# Side-chain substitutions in a minibinder against a DUF3024 domain

The site considered here, on a DUF3024 domain-containing protein from Actinomycetes, poses a problem of mixed chemistry. Arginines and acidic residues lie among tryptophans, leucines and prolines, so a binder must cover nonpolar surface without stranding polar groups that would otherwise be in water. All structures and binding outcomes below come from computation, not from measurement.

Target sequence: MAAVSTPEIHVRRIASYCAGRVPNHLRDQVQVVHNVRGSAVTIIETRPPWDGSDGEWTRRPIAQLRYDRRRWRLWWPDRRNRWHAVDAPAAHSPDPLLEILDDPTRAPFW

Starting binder sequence: MSRGARAFLEELLSVNYFSRRYYLELPDEQLLAYVKRLAKAYAREYGEEAAEDLSEETLREIARELRRRMRERARRR

The predicted pose of the binder on its target:
Amino acid sequence: MAAVSTPEIHVRRIASYCAGRVPNHLRDQVQVVHNVRGSAVTIIETRPPWDGSDGEWTRRPIAQLRYDRRRWRLWWPDRRNRWHAVDAPAAHSPDPLLEILDDPTRAPFW
Amino acid sequence: MSRGARAFLEELLSVNYFSRRYYLELPDEQLLAYVKRLAKAYAREYGEEAAEDLSEETLREIARELRRRMRERARRR
Repeated sequence: MAAVSTPEIHVRRIASYCAGRVPNHLRDQVQVVHNVRGSAVTIIETRPPWDGSDGEWTRRPIAQLRYDRRRWRLWWPDRRNRWHAVDAPAAHSPDPLLEILDDPTRAPFW
Repeated sequence: MSRGARAFLEELLSVNYFSRRYYLELPDEQLLAYVKRLAKAYAREYGEEAAEDLSEETLREIARELRRRMRERARRR
């Protein structure tokens, strides 16, 4: 078996976090989604075209959780979308890292 | 800014804190167009009375304040 598998329960937790970020009445104007690629889960904010057209939604990466040796680590993009490790301990589940994302005083994602 | 306008601004700030780069990088007119669509969604959810203070002039002020608050948050990082 390839070593790229992420625990399904953890990926579902990340998906639930993303789904809970946006109230239902705003879902046609912003969504938070996830993308799984290998052992990484990227959290992405999407928004429709600014003019309200039916065009392609923008996709802005917010954060990435990377799974390695049974541990998750958090990464964030800089202004040029280069990834940088967050200074935080590796975690056995996504929850401690998702709490960092929810803390506006810690959001180095800018 | 009226109390209703502040309530709307605070909802946007609570939903959009992950969106700092989006607001900082849009031209002013594009940000205003988007804020107008968010105001319509707000009116649909909370009723037209909650949104009656959201004139175009008020929405321009809200868009400027939203950008200012996002820039301030970005600097603190």

In the starting model of this 77-residue helical binder, the loop between helices 1 and 2 lies against target R21, E45, R47 and I62. Helix 3 runs past target H25, Q29 and W50. Each candidate is made from the best design so far and compared with it. Residues belong to the binder unless marked as the target's.

## E11D, S19Q, A33Y and L38V

With E11D, S19Q, A33Y and L38V, the candidate is a far poorer predicted binder and has no reliable placement. Originally, E11 in helix 1 hydrogen-bonds to target H25, and the loop residue S19 to target E45 and R47. In helix 3, A33 and L38 touch target W50 and Q29, respectively. Shortening the acid or lengthening the loop side chain could misalign those bonds. The starting design is kept.

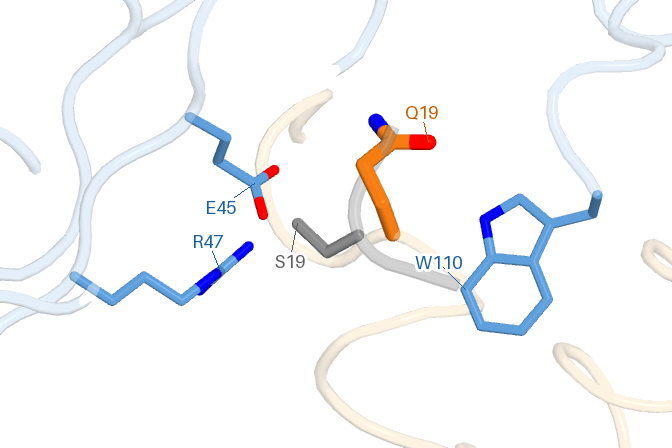
S19Q overlaid on the earlier pose near target E45, R47 and W110, with the old side chain gray, the new one orange and target residues blue. In every panel, a dashed line is a polar contact in that particular model; the text goes by what most predictions agree on, which may be fewer bonds.

## F18L and A41R

F18L with A41R is predicted to impair binding severely. The loop residue F18 rests against target Y17, R21, I62 and L101, a broad surface that leucine may cover less well. A41 in helix 3 only grazes target H25 and L26, and arginine adds bulk and charge there. Without a dependable model, neither explanation can be checked.

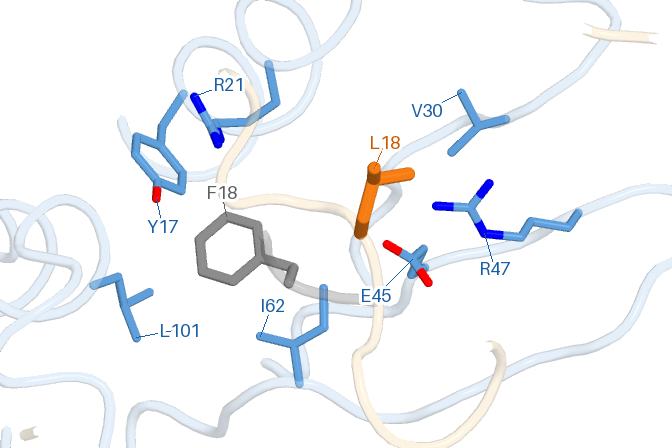
F18L overlaid on the earlier pose, with target Y17, R21, I62 and L101 among the surrounding residues.

## S14T and E45D

The candidate carrying S14T and E45D comes out far behind in the prediction, and its position is uncertain. S14 in helix 1 has no lasting target contact, while E45 in helix 3 lies against target H25. Both substitutions look conservative, but threonine and aspartate generally suit helices poorly, which may matter here.

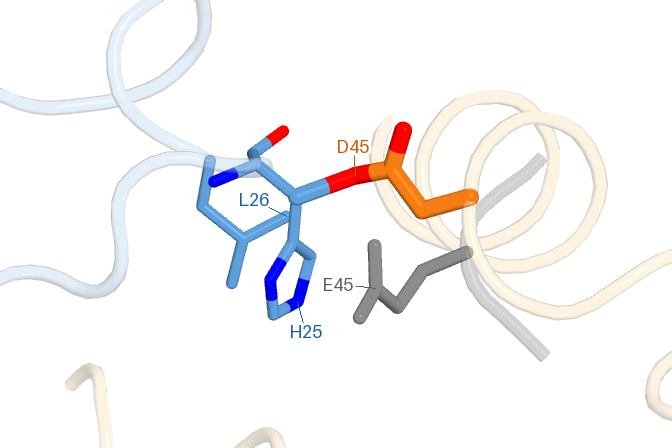
E45D beside target H25 and L26.

## V15L, R21L and R44F

Together, V15L, R21L and R44F are expected to reduce affinity. V15 in helix 1 touches target P23, and R21 in helix 2 lies against target R60 and W110. Leucine removes the like-charge pairing with target R60, but phenylalanine cannot keep the salt bridge from R44 in helix 3 to target D28. The candidate finds no secure pose in which to weigh these effects.

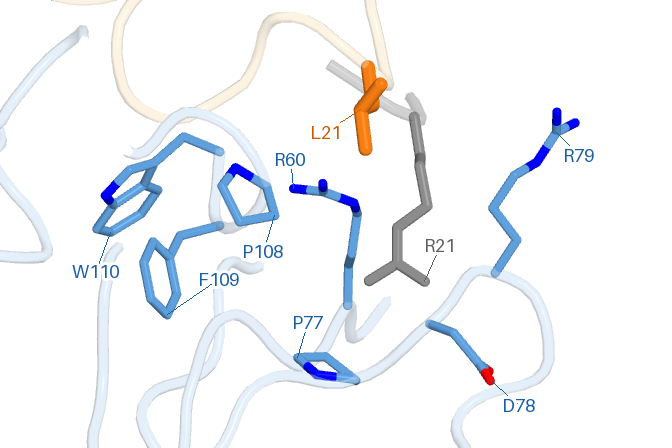
R21L near target R60, R79 and W110.

## V15A, R21P and Y34F

V15A, R21P and Y34F yield a much poorer predicted binder, with no trustworthy placement. Alanine offers target P23 less surface, and proline may distort helix 2. Y34 in helix 3 hydrogen-bonds to target R47 and the backbone of target Q29, which phenylalanine, lacking the hydroxyl, cannot do. The starting design remains the best so far.

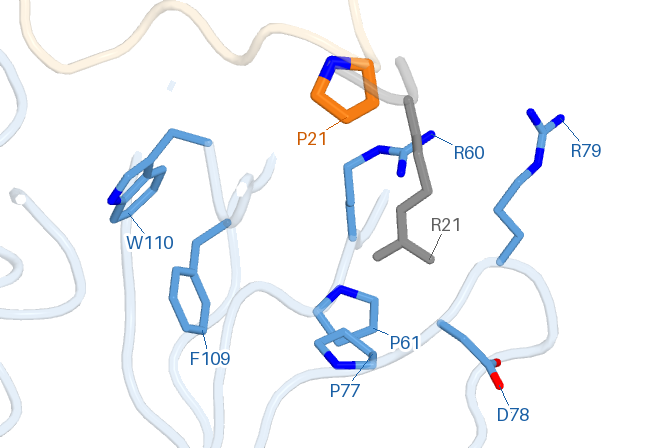
R21P near target R60, R79 and W110.

## V15I, Y23W, L66V and R77H

The combination of V15I, Y23W, L66V and R77H is predicted to improve binding. I15 keeps the contact with target P23, and W23 in helix 2, like the tyrosine, only brushes target R47. Position 66 in helix 5 stays off the interface, while the terminal residue moves from target P108 to A107. R20 gains a hydrogen bond to the backbone of target W110, and E25 loses its salt bridge to target R60.

These contacts offer no clear explanation, although removing an arginine near an arginine-rich surface may help. All four substitutions are carried forward.

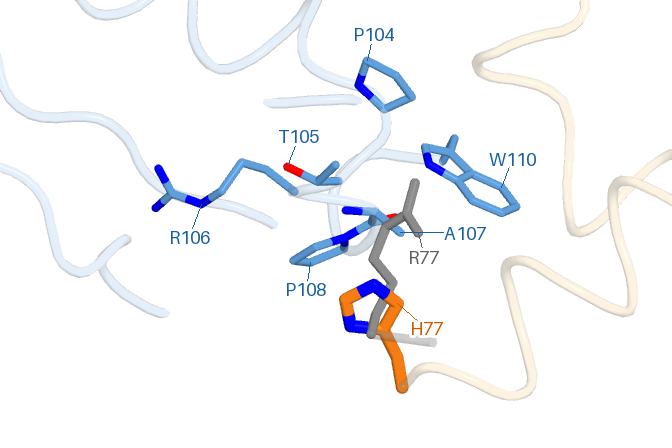
R77H beside target P104, A107 and P108.

## G4H, Y22F and L38V

G4H, Y22F and L38V put the candidate far ahead in the prediction. Position 4 in helix 1 makes no lasting target contact, though replacing glycine may steady the helix. Position 22 in helix 2 gives up its contact with target R47. V38 touches target L26 as well as Q29.

Elsewhere, I15 trades target P23 for V30 and forms a backbone hydrogen bond to target R47, and Y17 bonds to the backbone of target L101. R20 loses its bond to target W110, while R21 escapes the like charge of target R60. The smaller valine may let the binder settle differently, but L38V also appeared in the first candidate, so it is no guarantee of a gain. This becomes the best design so far.

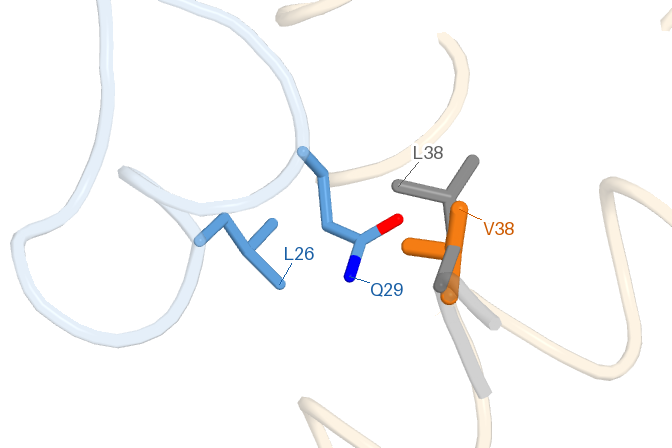
L38V against target L26 and Q29.

## Y34W and A41M

Introducing Y34W and A41M is expected to reduce affinity sharply. Tryptophan removes the hydroxyl available for the bond to target R47, and methionine lengthens a side chain that now touches target Q29. Crowding along helix 3 is plausible, but no reliable structure emerges to confirm it.

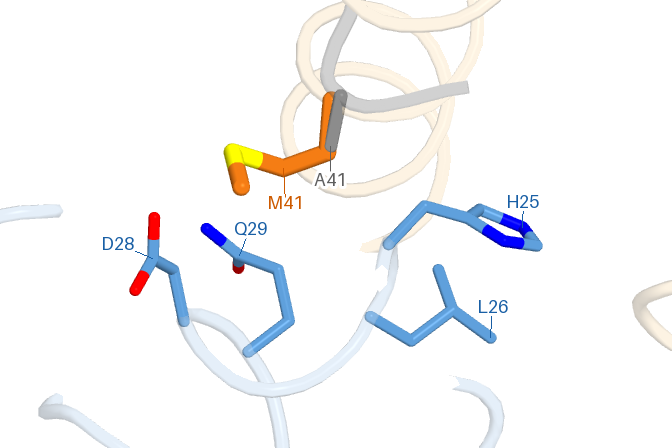
A41M near target H25, L26, D28 and Q29.

## S19Y, R37N and V38F

With S19Y, R37N and V38F, the design is a poorer predicted binder. Y19 exchanges hydrogen bonds to target E45 and R47 for contact with target R60 and I62. In helix 3, N37 keeps the bond to the backbone of target W50 but loses target G52, while F38 additionally reaches target V30. I15 loses its contacts with target V30 and R47, and Y17 leaves target W110. The larger rings apparently gain surface at the expense of existing contacts.

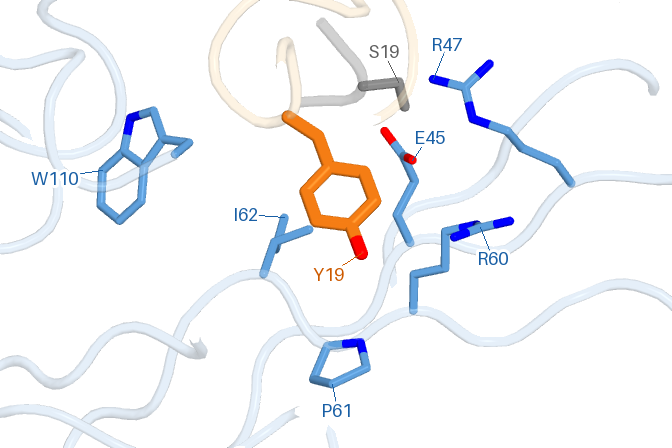
S19Y among target E45, R47, R60 and I62.

## Y42T and E45L

Y42T and E45L, both in helix 3, come out behind in the prediction. Their own contacts hardly change: position 42 still skims target H25 and L26, and position 45 still touches target H25. The whole binder shifts, however. N16 and Y17 gain contacts with target R21, while E11 loses its bond to target H25, and both E11 and I15 leave target L26. The cost may therefore fall on helix 1.

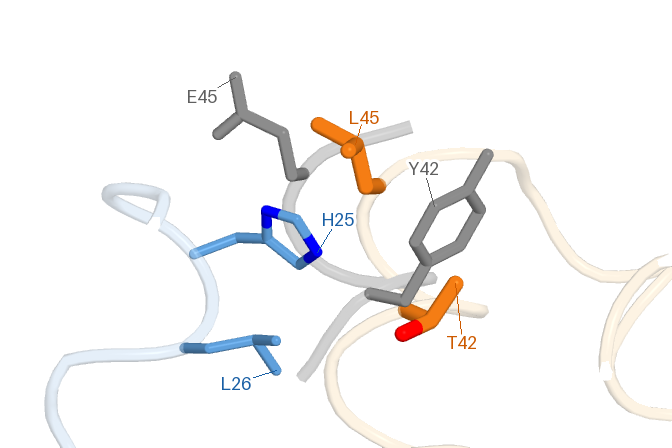
E45L and Y42T beside target H25 and L26.

## E11W, Y17V, S19F and Y34A

Combining E11W, Y17V, S19F and Y34A is predicted to impair binding greatly, and leaves the pose unresolved. The loop residue Y17 spans target L101, D102, P104 and W110, a reach that valine lacks. The other substitutions remove polar groups at positions that bond to target H25, E45 and R47, so several losses probably compound.

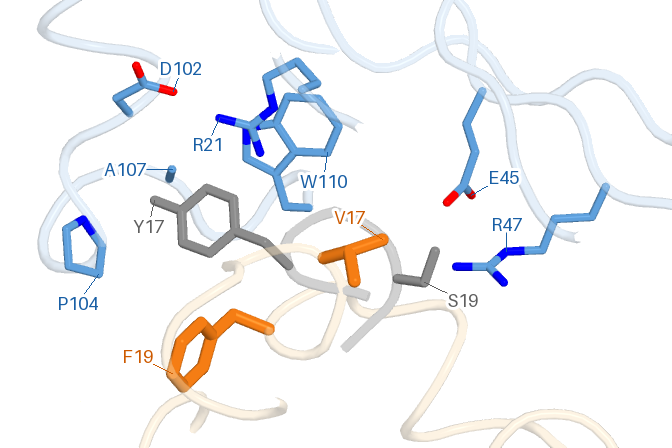
Y17V and S19F near target E45, R47, D102, P104 and W110.

## S14G and L31F

S14G with L31F is expected to enhance affinity. Where serine only grazed target R21, G14 makes a backbone hydrogen bond to it. Position 31 in helix 3 stays off the interface, so any effect is presumably indirect. New contacts join E11 to target P23, I15 to target V22 and W23 to target W50.

Removing the side chain at position 14 may allow a closer approach, consistent with the earlier result for the bulkier threonine, although neither change occurs alone. Both substitutions enter the best design so far.

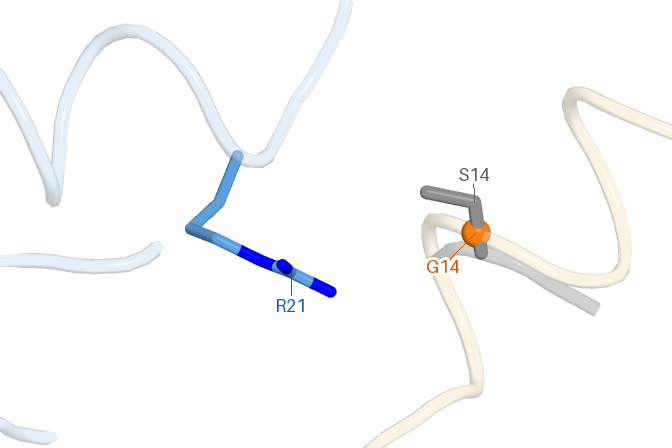
S14G beside target R21.

## Y42F and Y46S

The pair Y42F and Y46S makes a poorer predicted binder. F42 remains marginal to target H25 and L26. Y46, also in helix 3, lies against target H25, and serine loses that contact, while I15 loses target V22. The missing ring at position 46 is the more evident explanation.

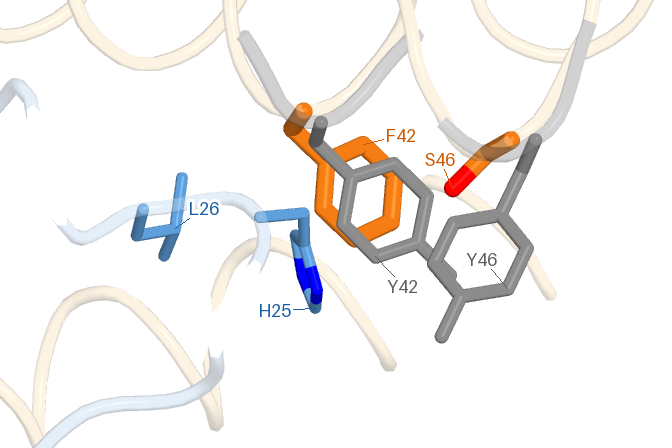
Y42F and Y46S near target H25 and L26.

## I15H, R44M and Y46I

I15H, R44M and Y46I fall far behind in the prediction, with no well-defined complex. I15 sits among target V22, L26 and V30, a nonpolar patch likely to suit histidine poorly. Methionine forfeits the salt bridge to target D28, and isoleucine removes the ring beside target H25.

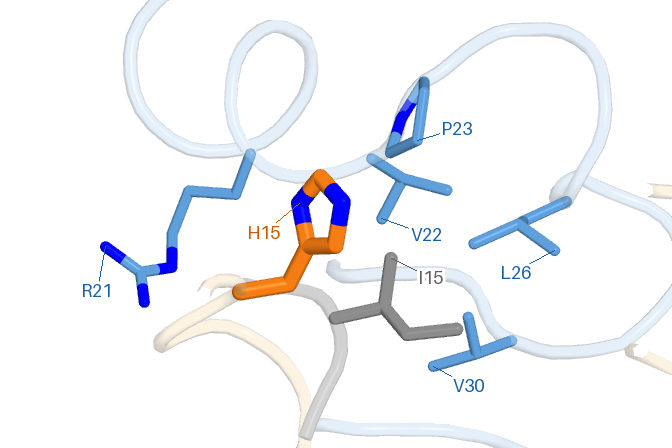
I15H among target V22, P23, L26 and V30.

## Y17E, R37D and V38I

For Y17E, R37D and V38I, the expected reduction in affinity is large, and placement is again uncertain. Glutamate replaces a ring with a negative charge near target D102. R37 bonds to the backbone of target W50 and D51, and aspartate cannot donate such bonds to carbonyls. These changes obscure any effect of the slightly larger isoleucine beside target L26 and Q29.

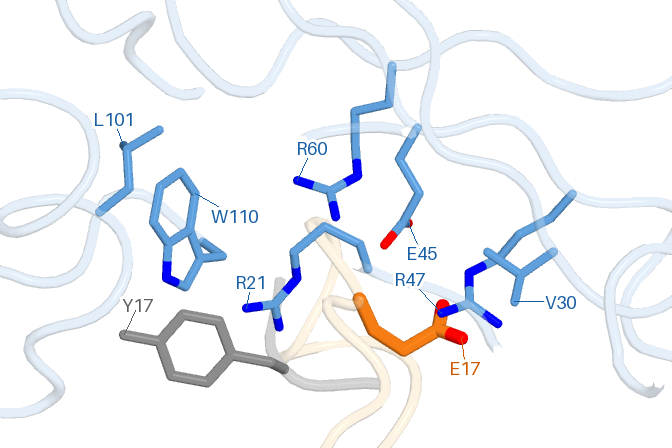
Y17E overlaid on the earlier pose near target R21, L101 and W110.

## Y17K, Q30Y and V38W

The candidate with Y17K, Q30Y and V38W is a far poorer predicted binder. K17 gains a salt bridge to target D102, but approaches the positive target R21 and loses the tyrosine's broad contacts and bond to target L101. Position 30 in helix 3 leaves target W50, as does F22, although Y34 now touches it. W38 reaches the same target residues as valine. A salt bridge seems a poor substitute for the ring at position 17.

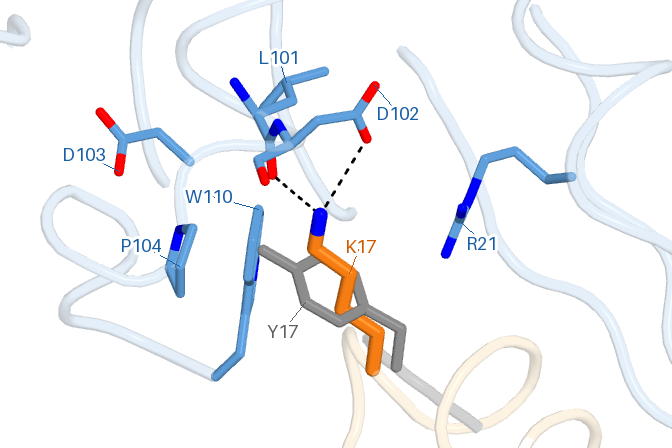
Y17K among target R21, L101, D102, P104 and W110.

## E11V, F22M and Y34P

E11V, F22M and Y34P are predicted to impair binding substantially. V11 loses target P23 and the bond to target H25, barely reaching target L26. M22 leaves target W50 and only brushes target R47. P34 loses the bond to target R47 and may kink helix 3, which could explain why W23 also leaves target W50 and R37 loses its bond to target D51.

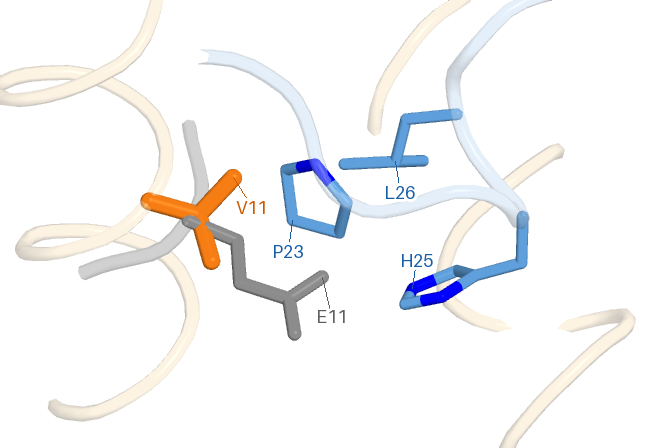
E11V near target P23, H25 and L26.

## F18A, S19K, R20S and E45F

With F18A, S19K, R20S and E45F, the prediction places the candidate far behind. A18 loses target R21 and I62 and the backbone bond to target R60. K19 gives up its bond to target R47 and lies along target P108, F109 and W110, near the like charge of target R60. S20 in helix 2 leaves target W110, while F45 still touches target H25. Y17 also loses its bond to target L101, suggesting that the loop is unseated as a unit.

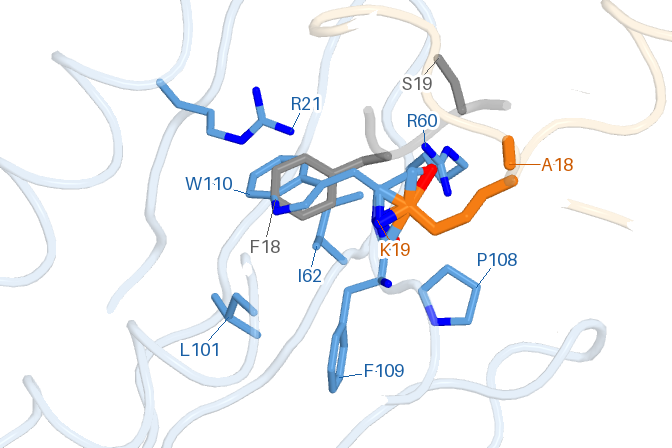
S19K and F18A near target R21, R60, I62 and W110.

## R20T, R37A, Y42F and E45Q

R20T, R37A, Y42F and E45Q are expected to reduce affinity heavily, and give no dependable pose. The replaced arginines reach target W110 and the backbone of target W50 and D51, which the short replacements probably cannot match. Y42F and E45Q, near target H25, are milder changes whose contributions remain unknown.

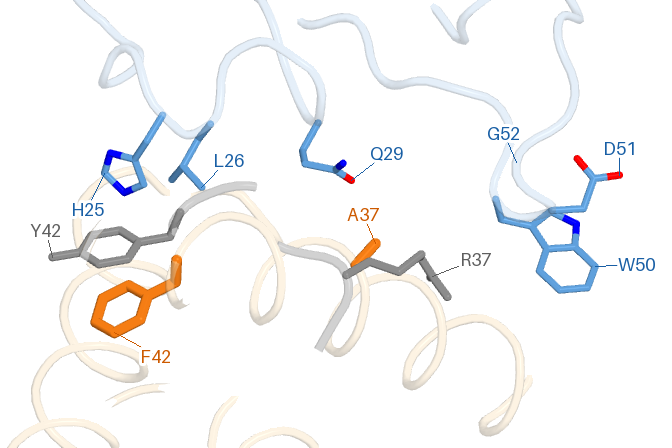
R37A and Y42F with target H25, L26, Q29, W50, D51 and G52.

## The resulting design

The best design overall carries G4H, S14G, V15I, Y22F, Y23W, L31F, L38V, L66V and R77H. It is a far better predicted binder than the starting design, and its interface is modelled with confidence.

Final binder sequence: MSRHARAFLEELLGINYFSRRFWLELPDEQFLAYVKRVAKAYAREYGEEAAEDLSEETLREIAREVRRRMRERARRH

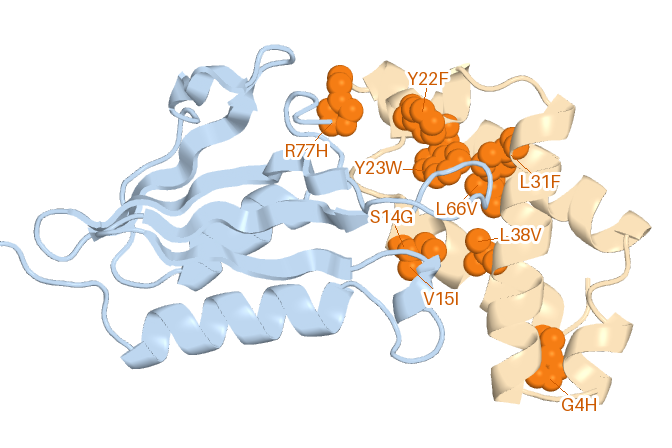
The final complex, with the target pale blue, the binder pale orange and side chains that differ from the start as orange spheres.

## What the predictions favor at this site

Because substitutions always come in groups, each positional preference is an inference. The predictions favor a closely fitted segment at positions 14 to 19. Glycine at 14 lets the backbone meet target R21, and isoleucine at 15 covers target V22, L26 and V30. Aromatic rings at 17 and 18 spread over target R21, I62, L101 and W110, while a small serine at 19 bonds to target R47.

Around this segment, the models favor hydrogen bonds from E11 to target H25, Y34 to target R47 and R37 to the backbone of target W50 and D51, together with the salt bridge from R44 to target D28. Rings at 22 and 23 cover target W50, R20 and R21 lie against target W110, and E45 and Y46 flank target H25.

The predictions argue against charge at 17, loss of the ring at 18, long or bulky side chains at 19, 38 and 41, proline within the helices, and removal of these polar partners. Larger side chains appear useful only where they leave the neighboring contacts intact.